# Substitutions in a minibinder against a plant MATH domain

A protein surface that mixes aromatic rings, charged side chains and backbone groups poses a chemical problem: a partner must cover the greasy parts while repaying every polar group it strips of water. Here the surface belongs to a MATH domain-containing protein from Eutrema salsugineum, and the partner is a 65-residue minibinder. All structures are computer models, and all effects on binding are predicted from those models, not measured.

Target sequence: MGNQPDEKFTWVIKNFSSLQSKRIYSDIFVVGSCRWRLVAYPKGNDMANHISLFLAVSNSEILPVGWRIHAKYSFTIVNQLSDKLSRHEESQQKWYDQNALAWGYRNIITLTKLNDKEGFLVNGKLIVAVKVEVLEVVGKFEESSPVMETIDGFQVLPSQTNREIFLGGFAKN

Starting binder: MKLEKDYFMKIRKSNIGIPLIEIYKLLPNGEEALRGKIEIDENGKYYSAKNEEVKKILKKYFGID

Structure prediction before any mutation:
């Protein structure tokens, strides 16, 4: 398997209009041997009348000291009535590091536009997608110092045991 | 802030405003290596740890099982 082009991750957010959380998180997904997730602020990150949407590096504690990731990404806000009306944001290239864990838009779409019944919010459902391409990695990620789990005497990639390691658990305390 | 020998924490926000508690290990060469973190939201805490040593630190100092 040679190098692949970007990979697409789709996030279906159900019951969007009833969300009360300041921010919400997608499942973790893997692109270019790097772990990512989407972060959304349903009512904006310091940006009234908007959804904010970001692509974040996940589980940075398993990365070597001095890590940096150069990634190209583009977001899509899916129009569920007509794909021609989907909003495709221009691709961006960003460096991720310990001081810049997430990049994206505080103003990706207004709540006014989302709630116009024009196909973005349907039956309380909002669908967003991201295409991600890893352009360069500084600091060896997987082949030099991987963090592995052992299951039944096997060393496995964290994705096979991701729930036990990288979800860490959710504490309601 | 120091937690125990060779471990300390930093309290900060990520570049998009996520409140973080980061658990670092001070390596012999002087580098500060991230080994765990706690992300805080209104519904609870999300946490991760590089290994069992850090999980014990999370339990001891933060009450996280």
């Amino acid at each position: 398997m040679g190098n692949q082009p970007d990979e697409k991750f789709t996030w279906v957010i159900k019951n969007f209009s009833s969300l009360q959380s300041k921010r919400i998180y997608s499942d973790i997904f893997v692109v270019g041997s790097c772990r990512w997730r989407l972060v959304a602020y349903p009512k904006g990150n310091d940006m009234a009348n908007h959804i904010s949407l970001f692509l974040a590096v996940s589980n940075s504690e398993i990365l070597p000291v001095g890590w940096r990731i150069h990634a190209k990404y583009s977001f899509t806000i899916v129009n569920q009535l007509s794909d021609k009306l989907s909003r495709h944001e221009e691709s961006q290239q960003k460096w991720y590091d310990q001081n810049a864990l997430a990049w994206g838009y505080r103003n990706i779409i207004t709540l006014t536009k989302l709630n116009d019944k024009e196909g973005f919010l349907v039956n309380g459902k909002l669908i967003v997608a991201v295409k991600v391409e890893v352009l360069e990695v500084v600091g060896k990620f997987e082949e030099s110092s991987p963090v592995m789990e052992t299951i039944d005497g096997f060393q496995v990639l964290p994705s096979q045991t991701n729930r036990e390691i990288f979800l860490g658990g959710f504490a309601k305390n | 802030m120091k937690l125990e020998k060779d471990y300390f924490m930093k309290i900060r926000k990520s570049n998009i405003g996520i409140p973080l508690i980061e658990i670092y290990k001070l390596l012999p060469n002087g580098e500060e290596a991230l080994r765990g973190k706690i992300e805080i939201d209104e519904n609870g805490k999300y946490y991760s740890a590089k290994n069992e040593e850090v999980k014990k630190i999370l339990k001891k100092y933060f009450g996280i099982d």

Each candidate is compared with the parent sequence, the best design up to that point. Substitutions are always in the binder, and target residues are identified as such.

## 1. Ile16Phe, Glu39Tyr and Lys50Asn

Suppose someone swaps in Ile16Phe, Glu39Tyr and Lys50Asn. Is that an upgrade for binding?

No, a large predicted downgrade, with no reliable model of the complex. In the parent, the loop residue Ile16 nestles against target Val39, Phe54 and Ala102, its backbone hydrogen bonding to target Tyr41 and Asn45. Glu39 forms a salt bridge with target Arg37, while Lys50 is peripheral. Crowding by phenylalanine and loss of the charge pair are both plausible causes.

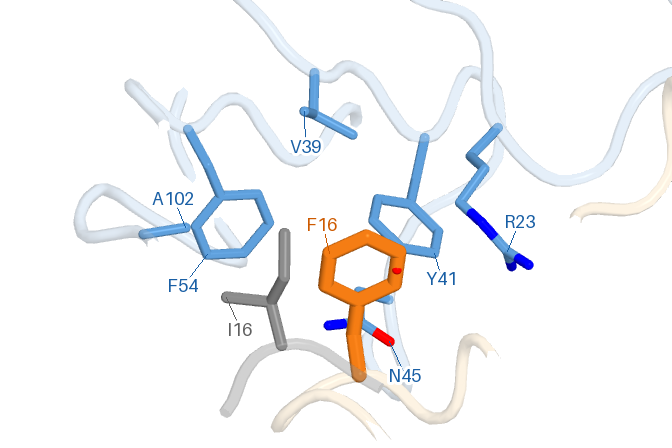
Ile16Phe laid onto the parent's pose near target Val39, Phe54 and Ala102, with the old side chain gray, the new one orange and target residues blue. Dashes in these pictures mark polar contacts in a single prediction; the text goes by what most predictions agree on, which may be fewer bonds.

## 2. Ile16Leu and Asn43Arg

Should we expect Ile16Leu with Asn43Arg to leave binding intact, or change it?

Change it, much for the worse, the prediction says. No trustworthy pose emerges. Leucine keeps the greasiness of Ile16 but moves its branch point, and arginine replaces a small loop residue that hydrogen bonds to target Ser21. Either could be responsible.

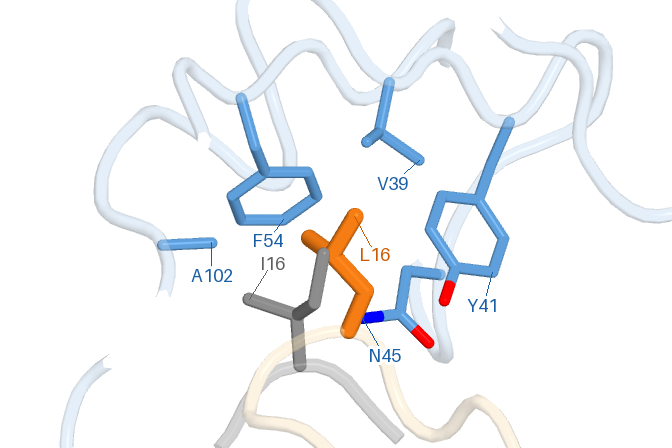
Ile16Leu laid onto the parent's pose beside target Val39, Phe54 and Ala102.

## 3. Ile64Val

Suppose Ile64Val is introduced. What happens to binding?

Probably little change at all. Ile64, near the binder's C-terminus, has no consistent partner. In a shifted pose, valine meets target Ile165, and binder Lys37 and Lys50 form salt bridges with target Glu61 and Glu142. These contacts bring no evident benefit, and the parent stays.

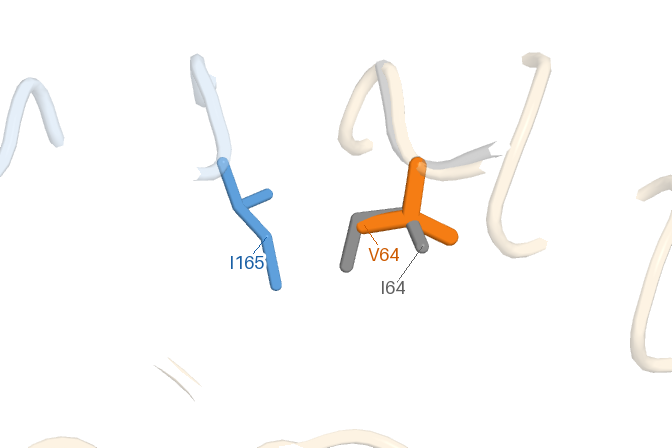
Ile64Val and target Ile165, with the old binder laid onto the new pose.

## 4. Glu32Asp and Tyr47Met

Does the candidate with Glu32Asp and Tyr47Met hold the target more tightly?

Seemingly not; its predicted grip stays similar. Position 32 only grazes target Val65 either way. In the binder's fifth strand, Tyr47 brushes target Leu167, whereas Met47 lies against target Phe154 and pairs backbones with target Gln155. As the binder moves, its Tyr46 trades target Tyr25 for Gln155, so gains and losses may cancel.

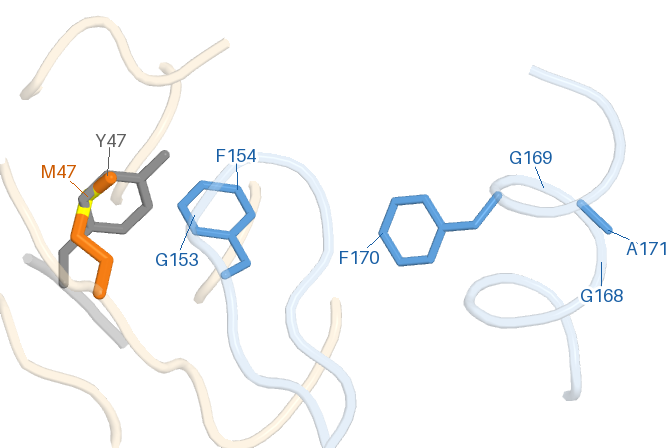
Tyr47Met with target Gly153, Phe154 and Phe170.

## 5. Ile16Leu and Lys45Tyr

Before Ile16Leu and Lys45Tyr go on the order sheet, do they hurt binding?

Yes, predicted binding suffers. Leu16 still reaches target Phe54 and Ala102, but loses target Val39 and the backbone hydrogen bonds to target Tyr41 and Asn45. Tyr45, like the lysine, merely skims the target's C-terminal tail. The contacts suggest that isoleucine's shape seats the loop better, though leucine is not tested alone.

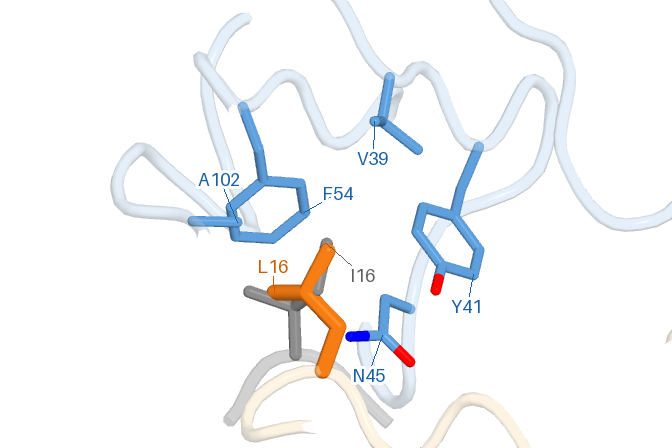
Ile16Leu among target Val39, Tyr41, Asn45, Phe54 and Ala102.

## 6. Ile16Asp

Rank Ile16Asp against the parent sequence: which binds more strongly?

The parent is predicted to, by far, and the candidate cannot be placed with confidence. This substitution isolates position 16. A carboxylate against target Val39, Phe54 and Ala102 would give up water with little in return, which likely explains the loss.

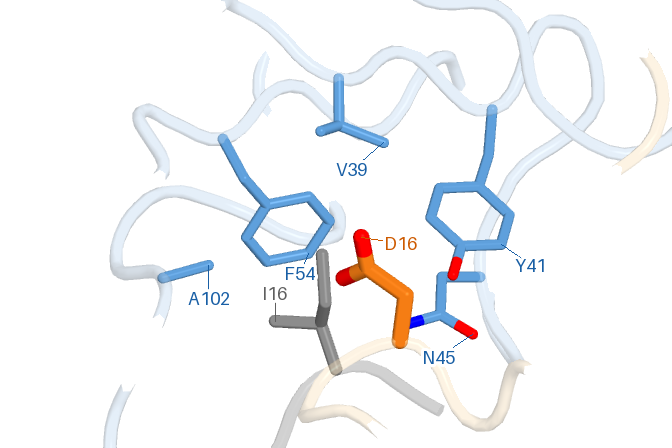
Ile16Asp laid onto the parent's pose near target Val39, Phe54 and Ala102.

## 7. Lys45Phe

Would swapping in Lys45Phe be an upgrade?

Yes, a predicted upgrade. The binder repositions, and this fifth-strand residue goes from skimming target Gly169, Phe170 and Asn173 to skimming target Glu164, Ile165 and Phe166. Binder Glu31 also comes unfavorably close to target Glu142. These contacts do not explain the gain, although phenylalanine generally suits a strand better than lysine. This candidate becomes the parent.

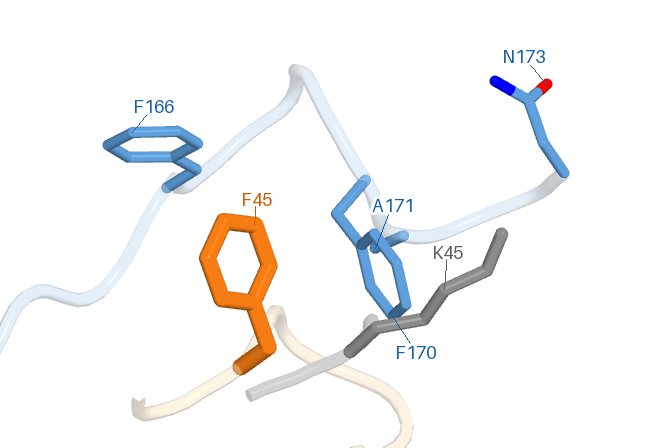
Lys45Phe with target Phe166, Phe170 and Asn173.

## 8. Glu22Lys, Arg35His and Asp41Ile

Should Glu22Lys, Arg35His and Asp41Ile together preserve binding, or alter it?

Alter it, with a steep predicted decline. Lys22 loses the hydrogen bond that glutamate makes to target Gln98, and in the new pose binder Arg12 lets go of that residue's backbone. Position 35 stays marginal. Ile41 gains contact with target Tyr25, apparently too little to offset the release of Gln98.

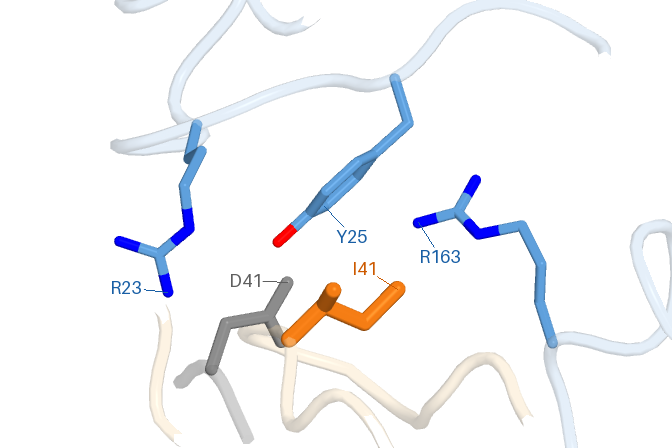
Asp41Ile with target Arg23, Tyr25 and Arg163.

## 9. Asn43Asp and Asp65Gln

What happens to binding if Asn43Asp and Asp65Gln are introduced?

It likely improves. Asn43 touches the target only lightly in this parent, but Asp43 forms a salt bridge with target Arg163 and pairs backbones with target Phe166. Binder Asp41 also engages target Arg163, and Phe45 pairs with target Glu164. Position 65 remains unengaged, so the loop aspartate is the likelier contributor. Both substitutions are carried forward.

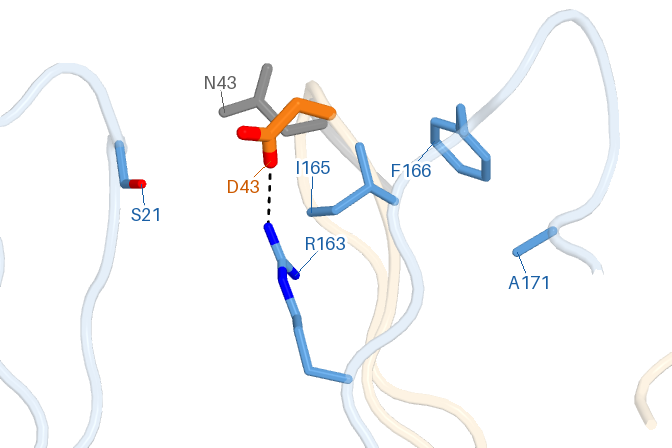
Asn43Asp with target Ser21, Arg163 and Phe166.

## 10. Arg12Phe, Glu22Leu and Tyr47Trp

Does a binder with Arg12Phe, Glu22Leu and Tyr47Trp hold on more tightly?

Seemingly not; its modelled grip loosens greatly. Neither Phe12 nor Leu22 can replace the side-chain hydrogen bonds to target Gln98. Trp47 still rests against target Asn162 and Glu164, exchanging a backbone bond with the former for a hydrogen bond to the latter. Losing Gln98 again coincides with a large decline.

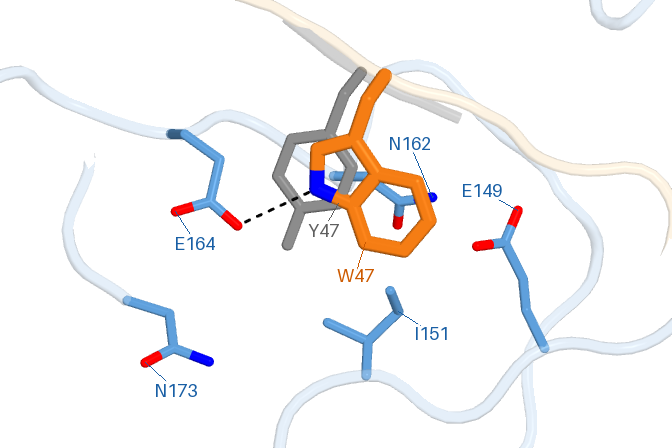
Tyr47Trp beside target Asn162 and Glu164.

## 11. Glu42Asp, Asp43Pro and Phe45Val

Before ordering Glu42Asp, Asp43Pro and Phe45Val, should we expect harm to binding?

Yes, predicted binding suffers badly. Asp42 slips away from target Lys22. Pro43 meets target Leu167 but loses the salt bridge to target Arg163 and the pairing with target Phe166. Val45 gives up phenylalanine's packing and its pairing with target Glu164. Proline has no amide hydrogen and may help unzip this edge.

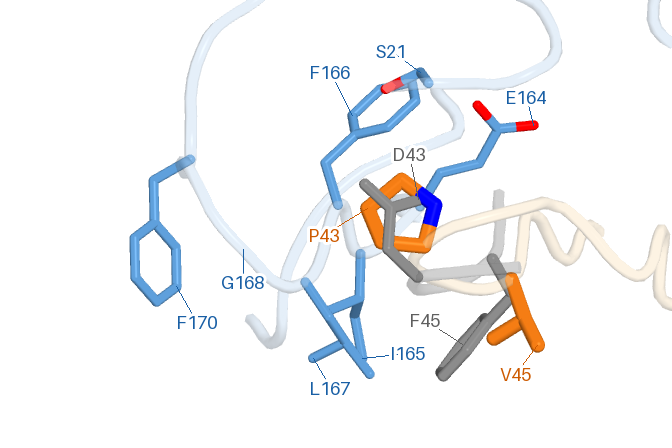
Phe45Val and Asp43Pro with target Glu164, Phe166 and Leu167.

## 12. Ile16Pro, Glu32Asp and Tyr46His

Which binds more strongly, the parent or a candidate with Ile16Pro, Glu32Asp and Tyr46His?

The parent, by a wide predicted margin; the candidate's placement is uncertain. Proline constrains the loop where Ile16 bonds to target Asn45, and histidine shrinks the ring that lies against target Tyr25, Thr161 and Arg163. Glu32Asp appears in the neutral candidate 4, making it the weakest suspect.

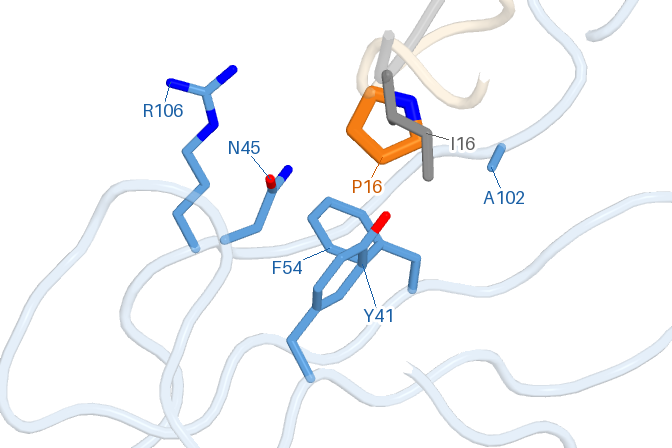
Ile16Pro with target Asn45, Phe54 and Ala102.

## 13. Tyr47Phe

Suppose someone swaps in Tyr47Phe. Is that an upgrade?

No, more of a wash in the prediction. Tyr47 sits by target Asn162 and Glu164, while Phe47 lies along target Asp152, Gly153 and Phe154 and pairs with Gly153. The backbone bonds from binder Asp43 and Phe45 disappear. The hydroxyl seems dispensable, and the strand appears to have alternative partners of similar value.

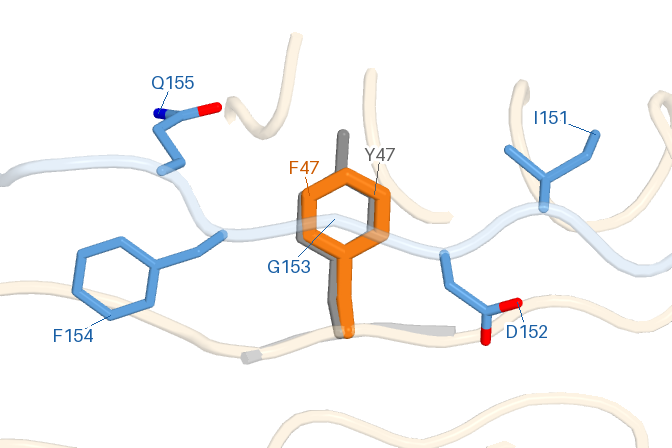
Tyr47Phe with target Asp152, Gly153 and Phe154, the old binder laid onto the new pose.

## 14. Ile18Tyr and Glu22Asp

Should we expect Ile18Tyr with Glu22Asp to leave binding intact, or change it?

Change it, for the worse, according to the model. Tyr18 leans on target Arg23 as isoleucine does. Asp22 keeps the charge but loses the hydrogen bond to target Gln98, presumably because it is a methylene shorter. Reach may therefore matter here, though tyrosine could share the blame.

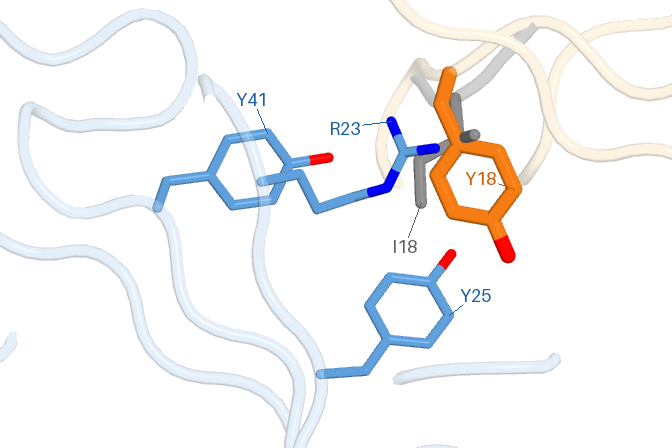
Ile18Tyr with target Arg23, Tyr25 and Tyr41.

## 15. Gly44Lys, Glu52Lys and Ile64Val

Suppose Gly44Lys, Glu52Lys and Ile64Val are introduced. What happens to binding?

It likely improves. The fifth strand changes partners: binder Asp43 pairs with target Leu157 and Phe45 with target Gln155, while the salt bridges to target Arg163 vanish. Lys52, in the helix, rests against target Ile151, where glutamate has no lasting contact. Lys44 and Val64 only brush the target. Ile64Val is neutral alone in an earlier parent, which points tentatively to the lysines. All three enter the parent sequence.

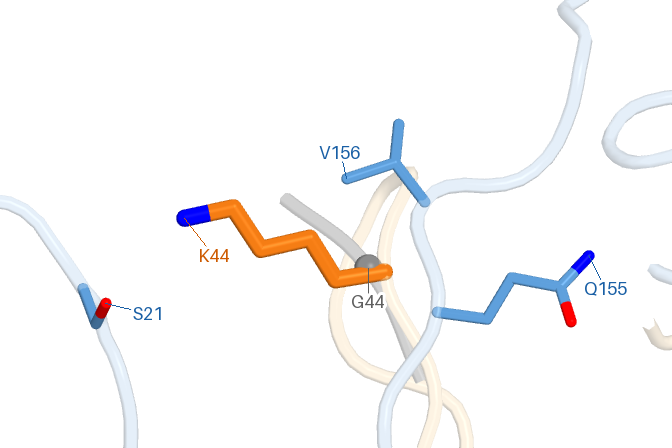
Gly44Lys near target Ser21, Gln155 and Val156, with the old binder laid onto the new pose.

## 16. Glu32Gln and Lys44Tyr

Does the candidate with Glu32Gln and Lys44Tyr grip the target more tightly?

Seemingly not; its predicted grip loosens. Gln32 loses a faint contact with target Val65. Tyr44 settles against target Tyr25, but binder Glu39 loses its hydrogen bond to that residue, and binder Ile18 and Ile40 release target Arg23. The added ring may displace more valuable contacts than it supplies.

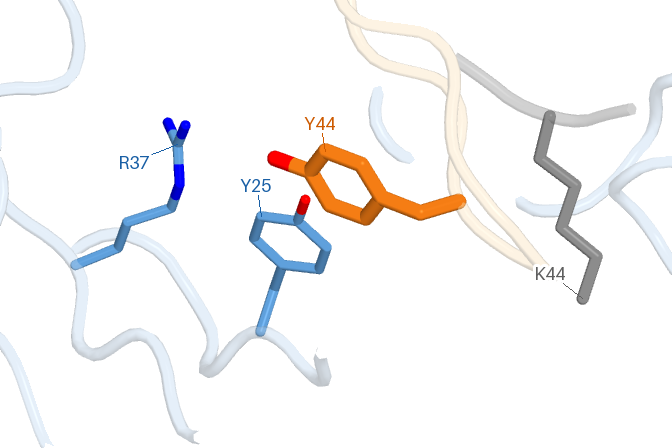
Lys44Tyr with target Tyr25 and Arg37, the old binder laid onto the new pose.

## 17. Glu42Arg and Asp43Thr

Before Glu42Arg and Asp43Thr go on the order sheet, do they hurt binding?

Yes, predicted binding drops sharply. Both loop residues lose touch with the target, and the backbone pairing of binder positions 43, 45 and 47 with target Leu157, Gln155 and Gly153 comes apart. An acidic loop turned positive may be unwelcome near target Lys22 and Arg23, or its shape may change.

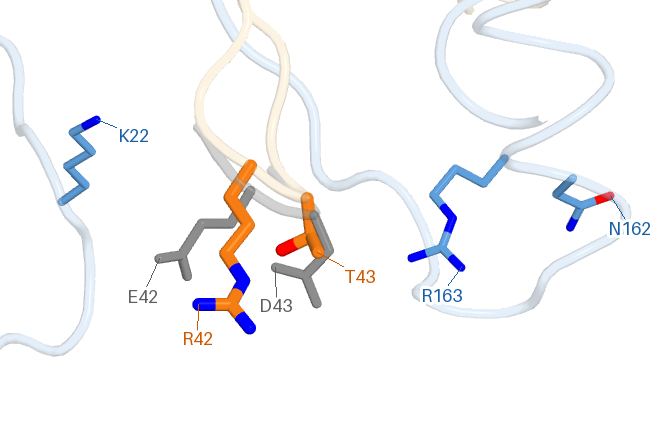
Asp43Thr and Glu42Arg with target Lys22, Asn162 and Arg163.

## 18. Lys52Ile

Rank Lys52Ile against the parent sequence: which binds more strongly?

The parent, in the prediction. Isoleucine loses lysine's contact with target Ile151 and just grazes target Glu149, while binder Asp43 and Phe45 lose their backbone partners. Lysine's long stem may supply the reach, and its charge may suit the nearby acidic residues, which would also fit the absence of contact with glutamate here.

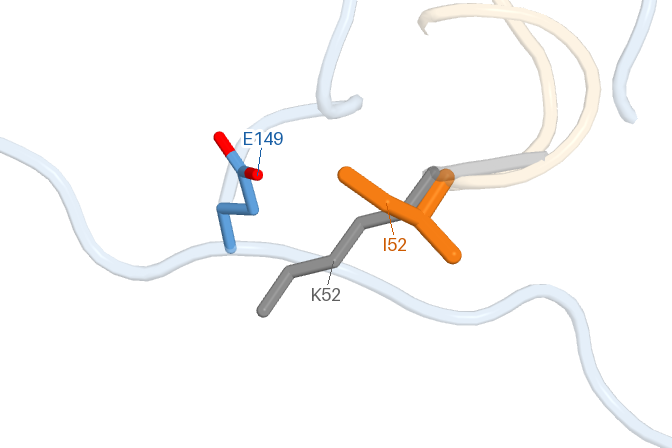
Lys52Ile and target Glu149, with the old binder laid onto the new pose.

## 19. Ile11Lys

Would swapping in Ile11Lys be an upgrade?

No, the prediction is a wash. Ile11, in the second strand, has no regular target partner. Lysine hydrogen bonds to the backbone of target Ile165 and Gly168 and lies against target Phe170. Holding this apparently mobile tail may cost as much as it earns, and the parent stays.

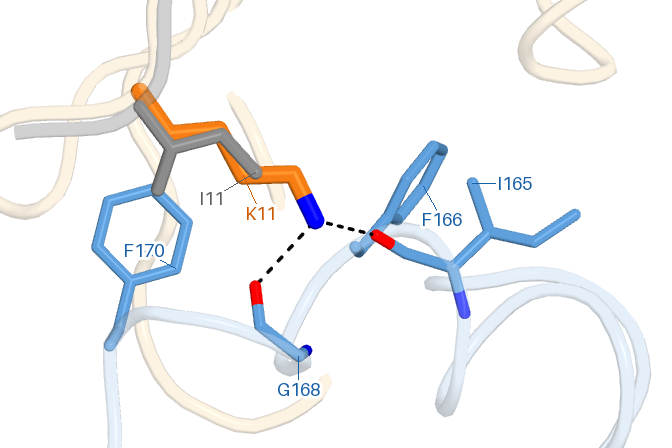
Ile11Lys with target Ile165, Gly168 and Phe170.

## What the target wants

The best design is candidate 15, carrying Asn43Asp, Gly44Lys, Lys45Phe, Glu52Lys, Ile64Val and Asp65Gln. It is predicted to bind far better than the starting binder, and its interface is modelled with confidence.

Its sequence: MKLEKDYFMKIRKSNIGIPLIEIYKLLPNGEEALRGKIEIDEDKFYYSAKNKEVKKILKKYFGVQ

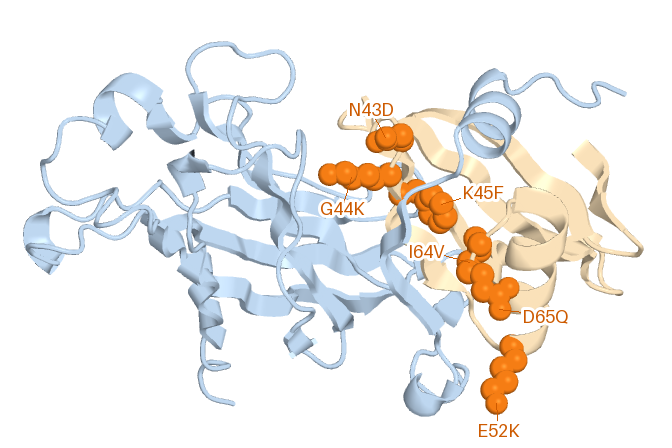
The final complex, target pale blue and binder pale orange, with side chains that differ from the start as orange spheres.

The predictions favor isoleucine at binder position 16, against target Phe54 and Ala102. Its neighbor Asn15, never varied, bonds to the backbone of target Leu101 and Ala102. They also favor long polar side chains, Arg12 and Glu22, for holding target Gln98, and undisturbed contacts from binder Ile18, Glu39 and Ile40 to target Arg23 and Tyr25.

Binder positions 43 to 49 pair backbones with the target's stretch from Ile151 to Leu157. Here the predictions favor an acidic loop at 42 and 43, phenylalanine at 45 and lysine at 52 in the adjoining helix, while position 47 seems more forgiving. This strand's partners vary between models, so the exact pairing is less certain.

The predictions argue against aspartate at 16 and isoleucine at 52. On evidence from combined substitutions, they also discourage other replacements at 16, shortened or nonpolar residues at the Gln98 contacts, proline or arginine in the acidic loop, and tyrosine at 44. Extra contacts with the target's tail do not by themselves promise stronger predicted binding.